# Editing a minibinder against a DUF177 domain-containing protein

The target is a DUF177 domain-containing protein from Bacteroidales, possibly a single domain of it. The binding site is a strand near its N-terminus and the largely nonpolar surface beside it.

Target sequence: MPKGRSLLELSFGREFFDSFGNSEVLDADLKAVLHVDNHSLTVDVACEISGSVTVECDRCLEDLEIPVETSFEESYAPQTDELDLSQDIYDYILVSLPMQRVHPDGGCNGETIKYLSK

Starting minibinder, 91 residues: GYAITFPYDGKQLRAELTEEQYKEVIKRLANGEPVYDVVSDFANEESDYDGDEDYYYVEFYKNIGGMDIRARHELDKDNPYLPKWFLKLLQ

Computed backbone of the complex, before any changes:
Amino acid sequence: MPKGRSLLELSFGREFFDSFGNSEVLDADLKAVLHVDNHSLTVDVACEISGSVTVECDRCLEDLEIPVETSFEESYAPQTDELDLSQDIYDYILVSLPMQRVHPDGGCNGETIKYLSK
Amino acid sequence: GYAITFPYDGKQLRAELTEEQYKEVIKRLANGEPVYDVVSDFANEESDYDGDEDYYYVEFYKNIGGMDIRARHELDKDNPYLPKWFLKLLQ
């Protein structure tokens, strides 16, 4: 079908990460916008993910809010039954997070940061 | 919870659904039934619609497990059906 456009808007929080068994994300306020376009040869998905997650700071162990801004594009066969966008969204969010998660600019309030003491 | 909204013939239909009703709606749509026929059987609210009559959307709302999903698909009067891949995303 040459006119197969869809728009999906997802808003999700910590429970999304709980469903994947992830206890690292303490809180989340995320949105995903998916544009799906069904062509005769492919189903094209473009997803933009934005918002924030809260994790424990690797240095001071207080809450750290990390902004999330990531996106992906994937194409599928027209009759695919292999779409699992939740898994893709989850994976892309996690890959977007920094490996070292610490407050910037001395934002570790009331901490005794001494060269990775926490 | 689950809801569907669909503008038709000058009206906005709204169906607020139980989980069992939602599964039945998705099944009927996936079997190729037109959106109006399915939504009108479950609609429990109506209001006036004064939006665009050439292009309009069916909108699905789903909120379970802390996830809020709003999904809409563009329709016109000559194509009142939903593709199976779109419906699969709503399961």

Binder strand 5 pairs with the target strand through backbone hydrogen bonds to R5, L7, E9 and S11. Binder helix 3 rests against target residues including L8, V36, V43 and L85.

All structures and binding changes here are computational predictions rather than experimental observations. Each trial edits the parent, meaning the best design so far, and every edit is to a binder residue.

## Trial 1: H73Q+L89K

Problem: What follows from placing glutamine in strand 5 and lysine in helix 3?

Solution: H73Q+L89K gives a predicted loss. Binder Q73 keeps histidine's hydrogen bond to target S6 and adds one to the target's R5 backbone. Binder K89 still lies against target L8 and L85 and bonds to target S86. A charge beside leucines may cost more than the new bonds repay, but the two edits cannot be separated.

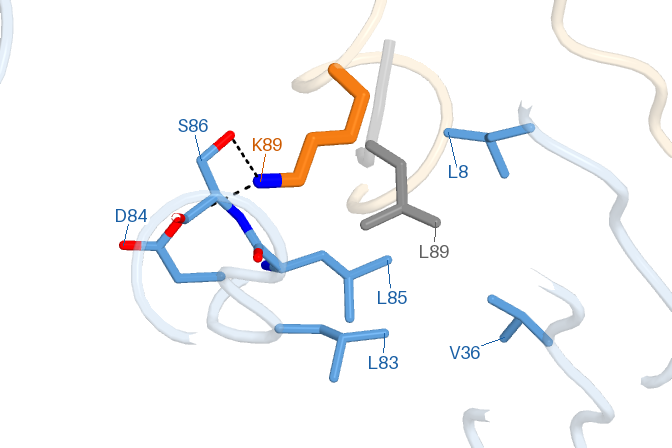
L89K near target L8, L85 and S86, with the old side chain gray, the new one orange and target residues blue. Here and below, any dashes link polar atoms that lie close in one sampled model; the text follows the consensus of the predictions, so the two can differ.

## Trial 2: W85N

Problem: How does asparagine compare with the tryptophan of helix 3?

Solution: W85N is predicted to bind worse. Binder W85 covers target V36, N38 and V43, whereas asparagine finds no lasting contact and the binder shifts. A small polar group probably cannot cover this mostly nonpolar patch.

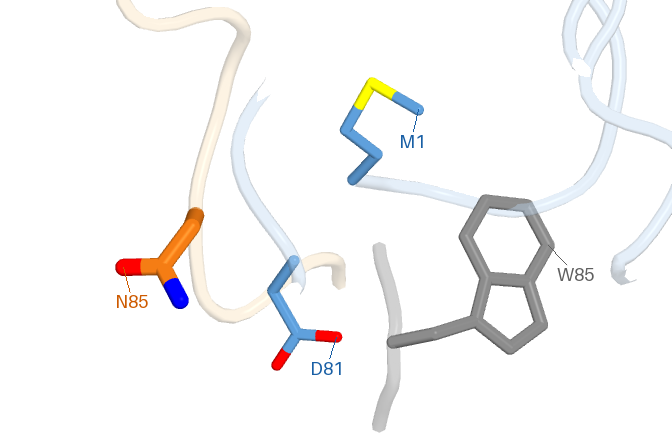
W85N with target M1 and D81, the old binder overlaid on the new pose.

## Trial 3: F86Y

Problem: What does adding a hydroxyl to this helix 3 ring do?

Solution: Predicted affinity falls with F86Y. Phenylalanine rests on target S6, while tyrosine only grazes it. The hydroxyl may be hard to accommodate without displacing the ring.

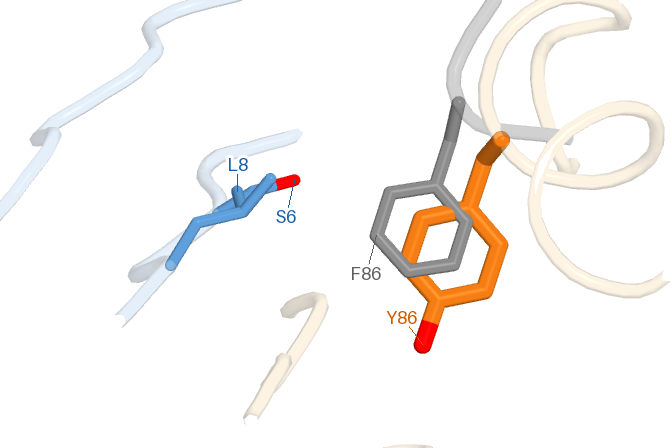
F86Y beside target S6 and L8.

## Trial 4: A71I

Problem: Binder A71, in strand 5, faces target L8. How does isoleucine fare there?

Solution: A71I brings a large predicted loss. The binder can no longer be placed reliably, so its new contacts are unknown. A branched side chain plausibly crowds the paired strands where alanine's methyl fits.

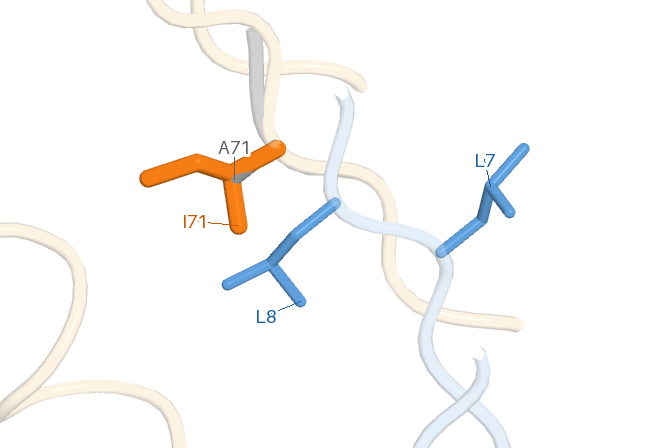
A71I with target L7 and L8.

## Trial 5: H73W

Problem: What happens when the strand 5 histidine becomes tryptophan?

Solution: With H73W, predicted binding is much weaker. Histidine hydrogen-bonds to target S6, but the variant yields no trustworthy arrangement of the complex. The double ring may be too bulky for this polar spot.

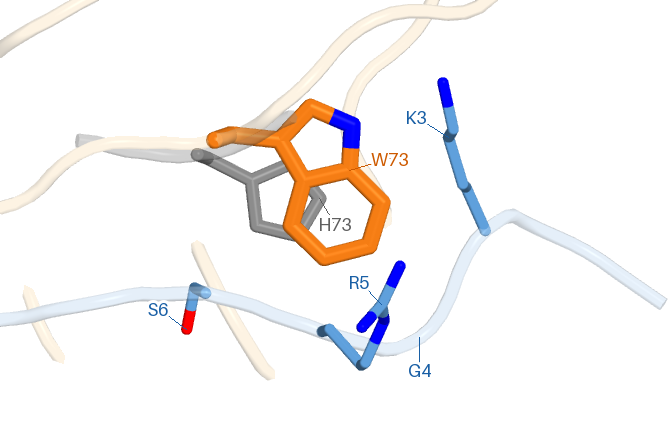
H73W alongside target K3, G4, R5 and S6.

## Trial 6: L89Q

Problem: What is the effect of a neutral polar side chain at binder position 89?

Solution: Predicted affinity falls sharply with L89Q. Leucine's contacts with target L8 and L85 vanish, and glutamine makes no stable replacement. The binder shifts, its W85 leaving target V36 while its M67 and H73 settle against target L10 and S6. This suggests that nonpolar contact at 89 helps seat the helix.

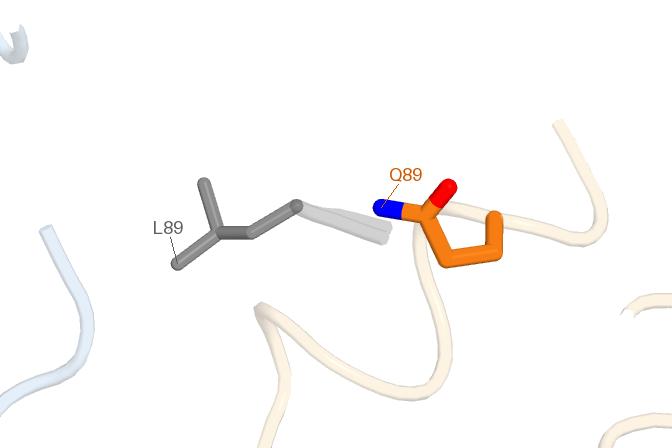
L89Q, with the old binder overlaid on the new pose and no target residue near enough to draw.

## Trial 7: A71Y

Problem: How does a flat, hydroxyl-bearing ring do at binder position 71?

Solution: A71Y is predicted to bind far worse. Alanine's fit against target L8 gives way to an uncertain placement of the binder. As with isoleucine, size is the likely cause.

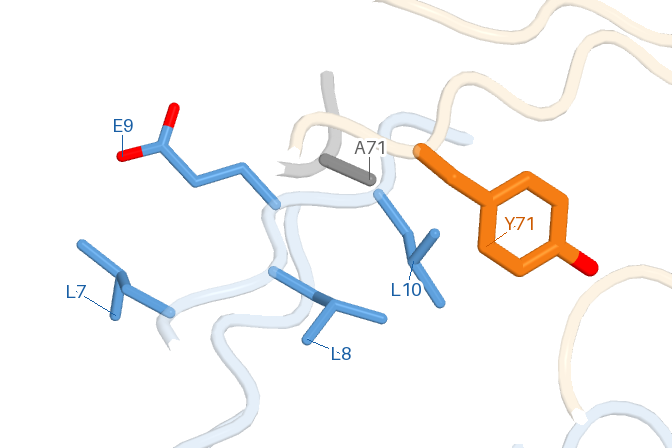
A71Y next to target L7, L8, E9 and L10.

## Trial 8: A71F+F86Y

Problem: What comes of phenylalanine in strand 5 together with tyrosine in helix 3?

Solution: A71F+F86Y produces a large predicted loss. The parent's residues touch target L8 and S6 respectively, but the variant has no dependable structure to compare. F86Y alone costs less, so bulk at 71 probably adds to the damage.

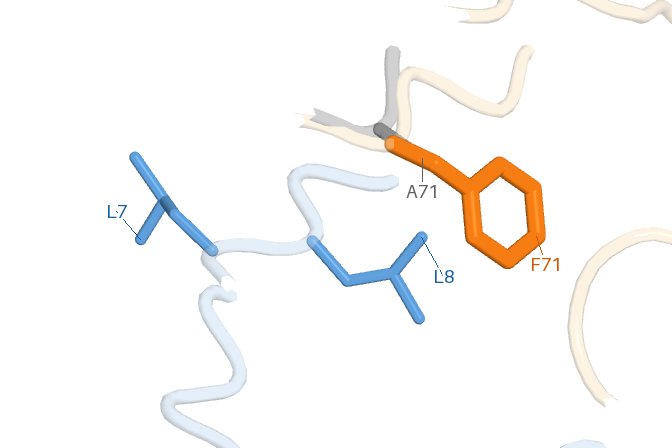
A71F near target L7 and L8.

## Trial 9: D68E+Y81V

Problem: What results from a longer acid in strand 5 and a smaller side chain in a binder loop?

Solution: D68E+Y81V gives a predicted gain, and both edits pass into the new parent. Binder E68 keeps the backbone hydrogen bond with target S11, though aspartate's packing there is gone. Binder V81 meets target P2, where tyrosine had no steady partner. That nonpolar contact could explain the gain, but neither edit is tested alone.

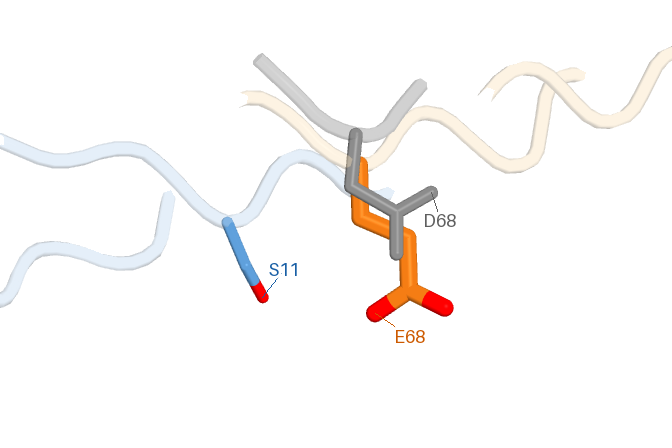
D68E beside target S11.

## Trial 10: A71F+H73F

Problem: How does the new parent respond to two phenylalanines in strand 5?

Solution: Predicted binding is far weaker with A71F+H73F. No reliable pose shows what replaces alanine's contact with target L8 or histidine's bond to target S6. The result is consistent with limited room at either position.

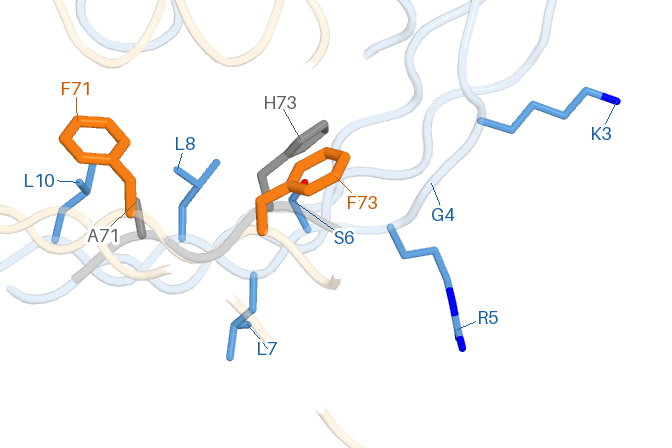
A71F+H73F along target K3 through L8, with L10.

## Trial 11: E68Q+H73Y

Problem: What if binder position 68 becomes neutral and 73 takes a tyrosine?

Solution: E68Q+H73Y is predicted to bind much worse. Binder Q68 retains the backbone bond to target S11. Binder Y73 loses the hydrogen bond to target S6 and merely brushes target G4, R5, S6 and N38. The salt bridge from binder E74 to target R5 breaks, and binder W85 trades target L85 for V43. Tyrosine looks the likelier cause, though it is not isolated.

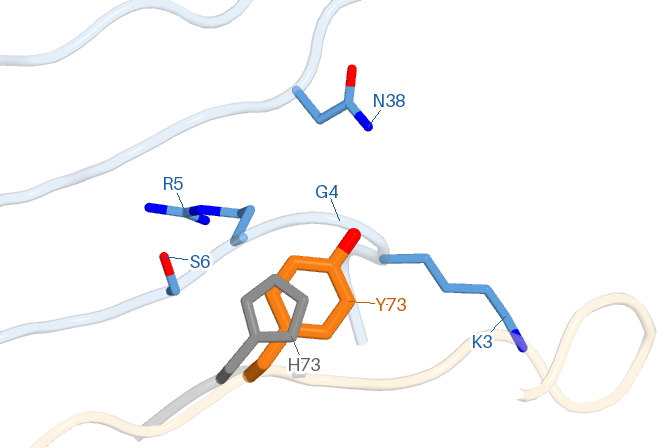
H73Y among target K3, G4, R5, S6 and N38.

## Trial 12: E68D+H73F

Problem: What follows from restoring aspartate at binder position 68 with phenylalanine at 73?

Solution: E68D+H73F leads to a large predicted loss. The backbone bond to target S11 persists, but binder F73 leans on target G4 and cannot hydrogen-bond to S6. Binder W85 gains target N38 while losing target L83 and L85. New salt bridges, from binder D76 and K88 to target K3 and D81 respectively, apparently do not compensate.

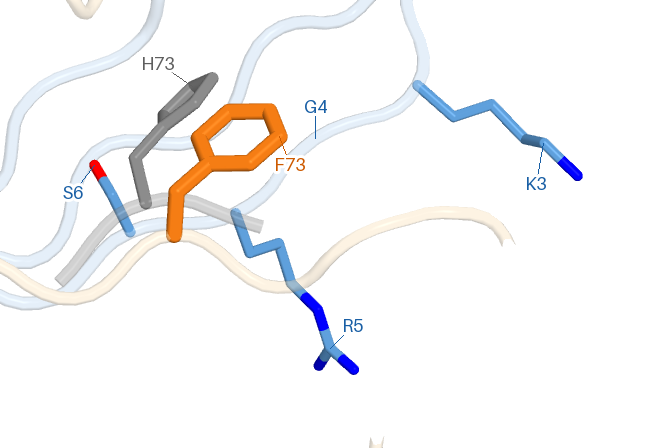
H73F with target K3, G4, R5 and S6.

## Trial 13: M67H

Problem: How does histidine compare with the methionine of strand 5?

Solution: M67H leaves predicted binding about unchanged, and the parent keeps methionine. Histidine holds target F12 but gives up target F16. Added contacts from binder R72 to target L7 and binder L89 to target L10 may offset this.

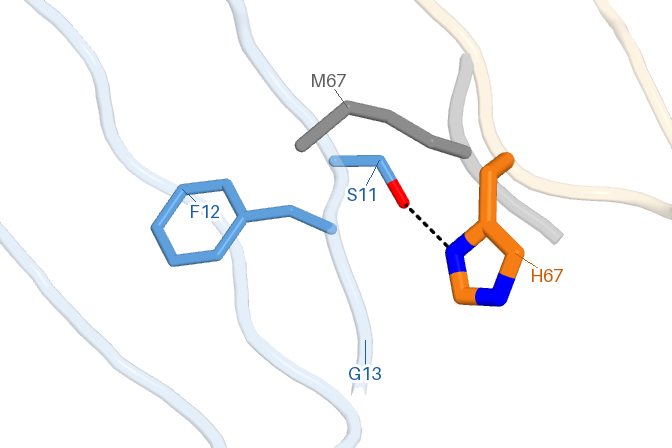
M67H near target S11, F12 and G13, the old binder overlaid on the new pose.

## Trial 14: M67D+E74G

Problem: What happens when one end of strand 5 gains an acid and the other exchanges one for glycine?

Solution: Predicted affinity falls steeply with M67D+E74G. Binder D67 keeps target F12 and bonds to the target's G13 backbone, but leaves F16 and sits near the negative target E15. Binder G74 keeps backbone pairing with target R5 but loses glutamate's salt bridge and extra hydrogen bond to it. Repulsion and lost attraction may both contribute, despite new contacts from binder Y57 and R72 to target M1.

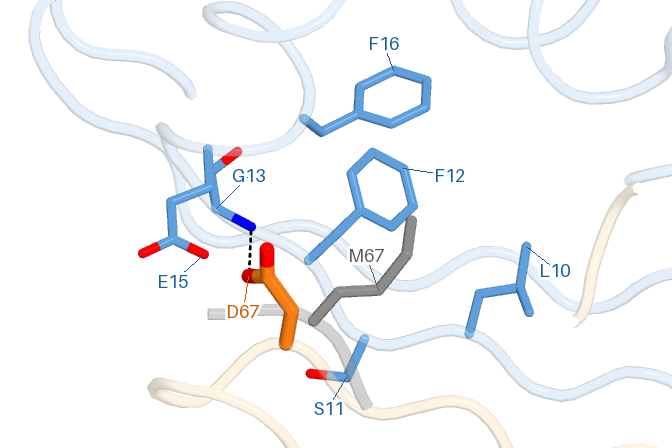
M67D amid target F12, G13, E15 and F16.

## Trial 15: F86I+L89P

Problem: How do isoleucine and proline fare together in helix 3?

Solution: F86I+L89P is predicted to bind far worse. Binder I86 loses touch with target S6. Binder P89 only skims target D84, L85 and S86, where leucine sat against target L8 and L85. Binder W85 moves from target L85 toward target D81 and E82. Proline lacks a backbone NH and may distort the helix, although reduced packing at either position could matter.

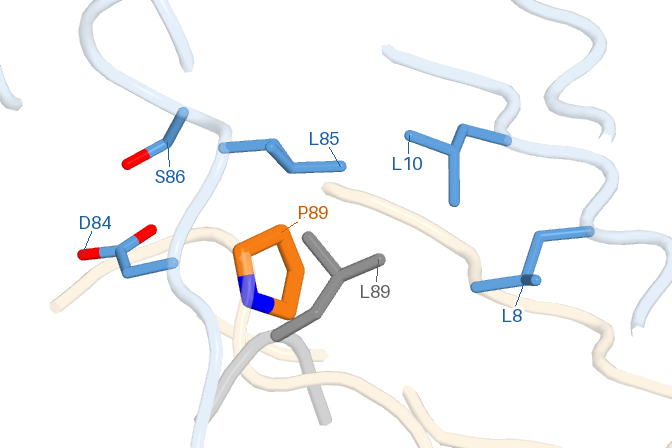
L89P with target L8, L10, D84, L85 and S86.

## Trial 16: I69Y+V81L

Problem: What does enlarging both a strand 5 residue and the loop valine do?

Solution: I69Y+V81L makes predicted binding weaker. Binder Y69 keeps isoleucine's contact with target L10 and adds packing and a hydrogen bond at target S11. However, binder E68 swaps its backbone pairing with S11 for a different hydrogen bond, binder M67 leaves target F16, and binder L81 loses target P2. Either the disturbed strand or the lost loop contact could be responsible.

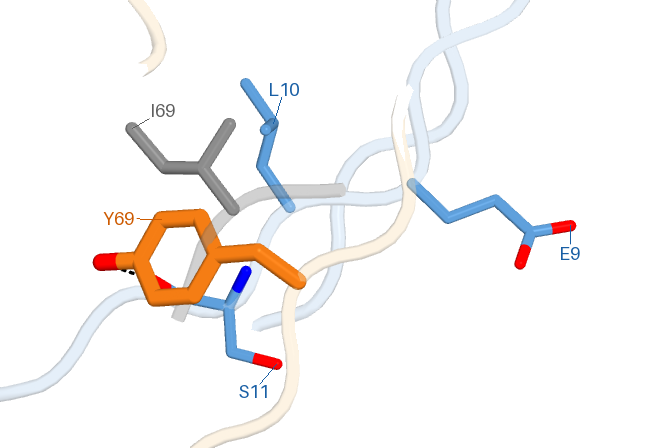
I69Y beside target E9, L10 and S11.

## Trial 17: L89F

Problem: What is the effect of an aromatic ring at binder position 89?

Solution: Predicted affinity rises with L89F, which joins the parent. Phenylalanine keeps target L8 and L85 and also reaches target L10, probably filling this leucine cluster more fully. Elsewhere, binder H73 meets target G4, binder P83 meets target M1, and binder W85 hydrogen-bonds to target N38.

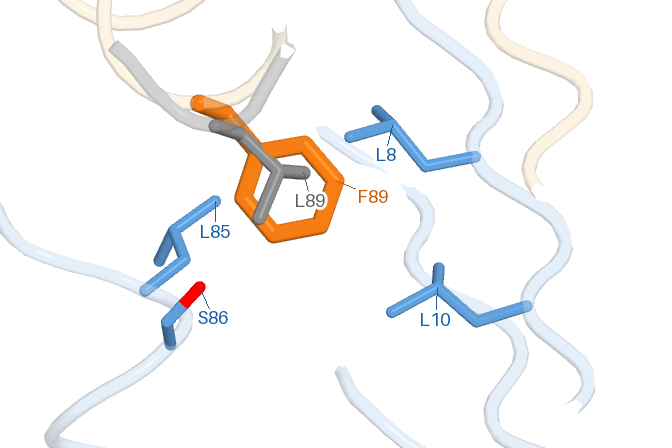
L89F among target L8, L10, L85 and S86.

## Trial 18: W85Y

Problem: How does tyrosine compare with tryptophan in helix 3?

Solution: Predicted affinity holds roughly level with W85Y, so the parent keeps tryptophan. Tyrosine retains target S6, V36, N38 and L83, drops target L8, V43 and L85, and hydrogen-bonds to S6 instead of N38. Unlike asparagine, a single aromatic ring seems to cover enough of the patch.

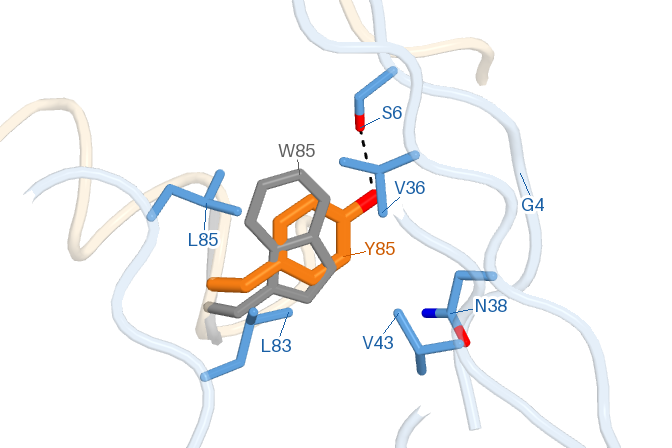
W85Y surrounded by target S6, V36, N38, V43, L83 and L85.

## D68E+Y81V+L89F and what the target wants

The best design carries D68E+Y81V+L89F and is predicted to bind far better than the start, with a confidently modelled interface.

Final sequence: GYAITFPYDGKQLRAELTEEQYKEVIKRLANGEPVYDVVSDFANEESDYDGDEDYYYVEFYKNIGGMEIRARHELDKDNPVLPKWFLKFLQ

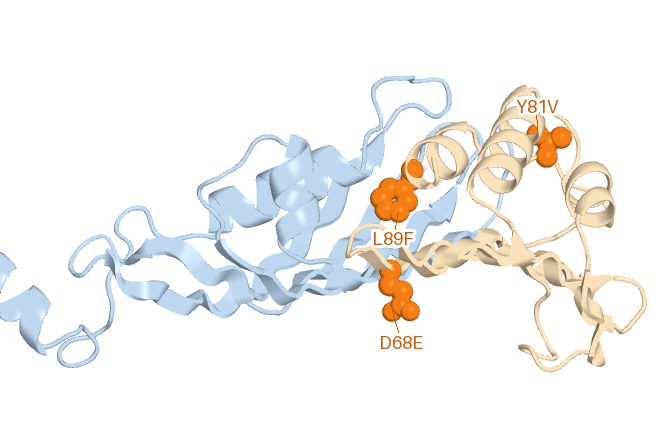
The final complex, with the target pale blue, the binder pale orange and side chains that differ from the start as orange spheres.

The predictions favor a binder strand whose positions 68, 70, 72 and 74 pair with the target backbone. Along it they favor small alanine at 71 against target L8, histidine at 73 bonding to target S6, and probably glutamate at 74 beside target R5. Methionine or histidine serves at 67, against target F12. Glutamate at 68 and valine at 81 are supported only as a pair.

In binder helix 3, the predictions favor aromatic side chains: tryptophan or tyrosine at 85 over target V36, phenylalanine at 86 against target S6, and phenylalanine at 89 among the target's leucines. They disfavor bulk at binder position 71, larger rings at 73, a small polar residue at 85, tyrosine at 86 and polar side chains at 89. Proline at 89 and an acid near target E15 also look worth avoiding, though that evidence comes only from combined edits.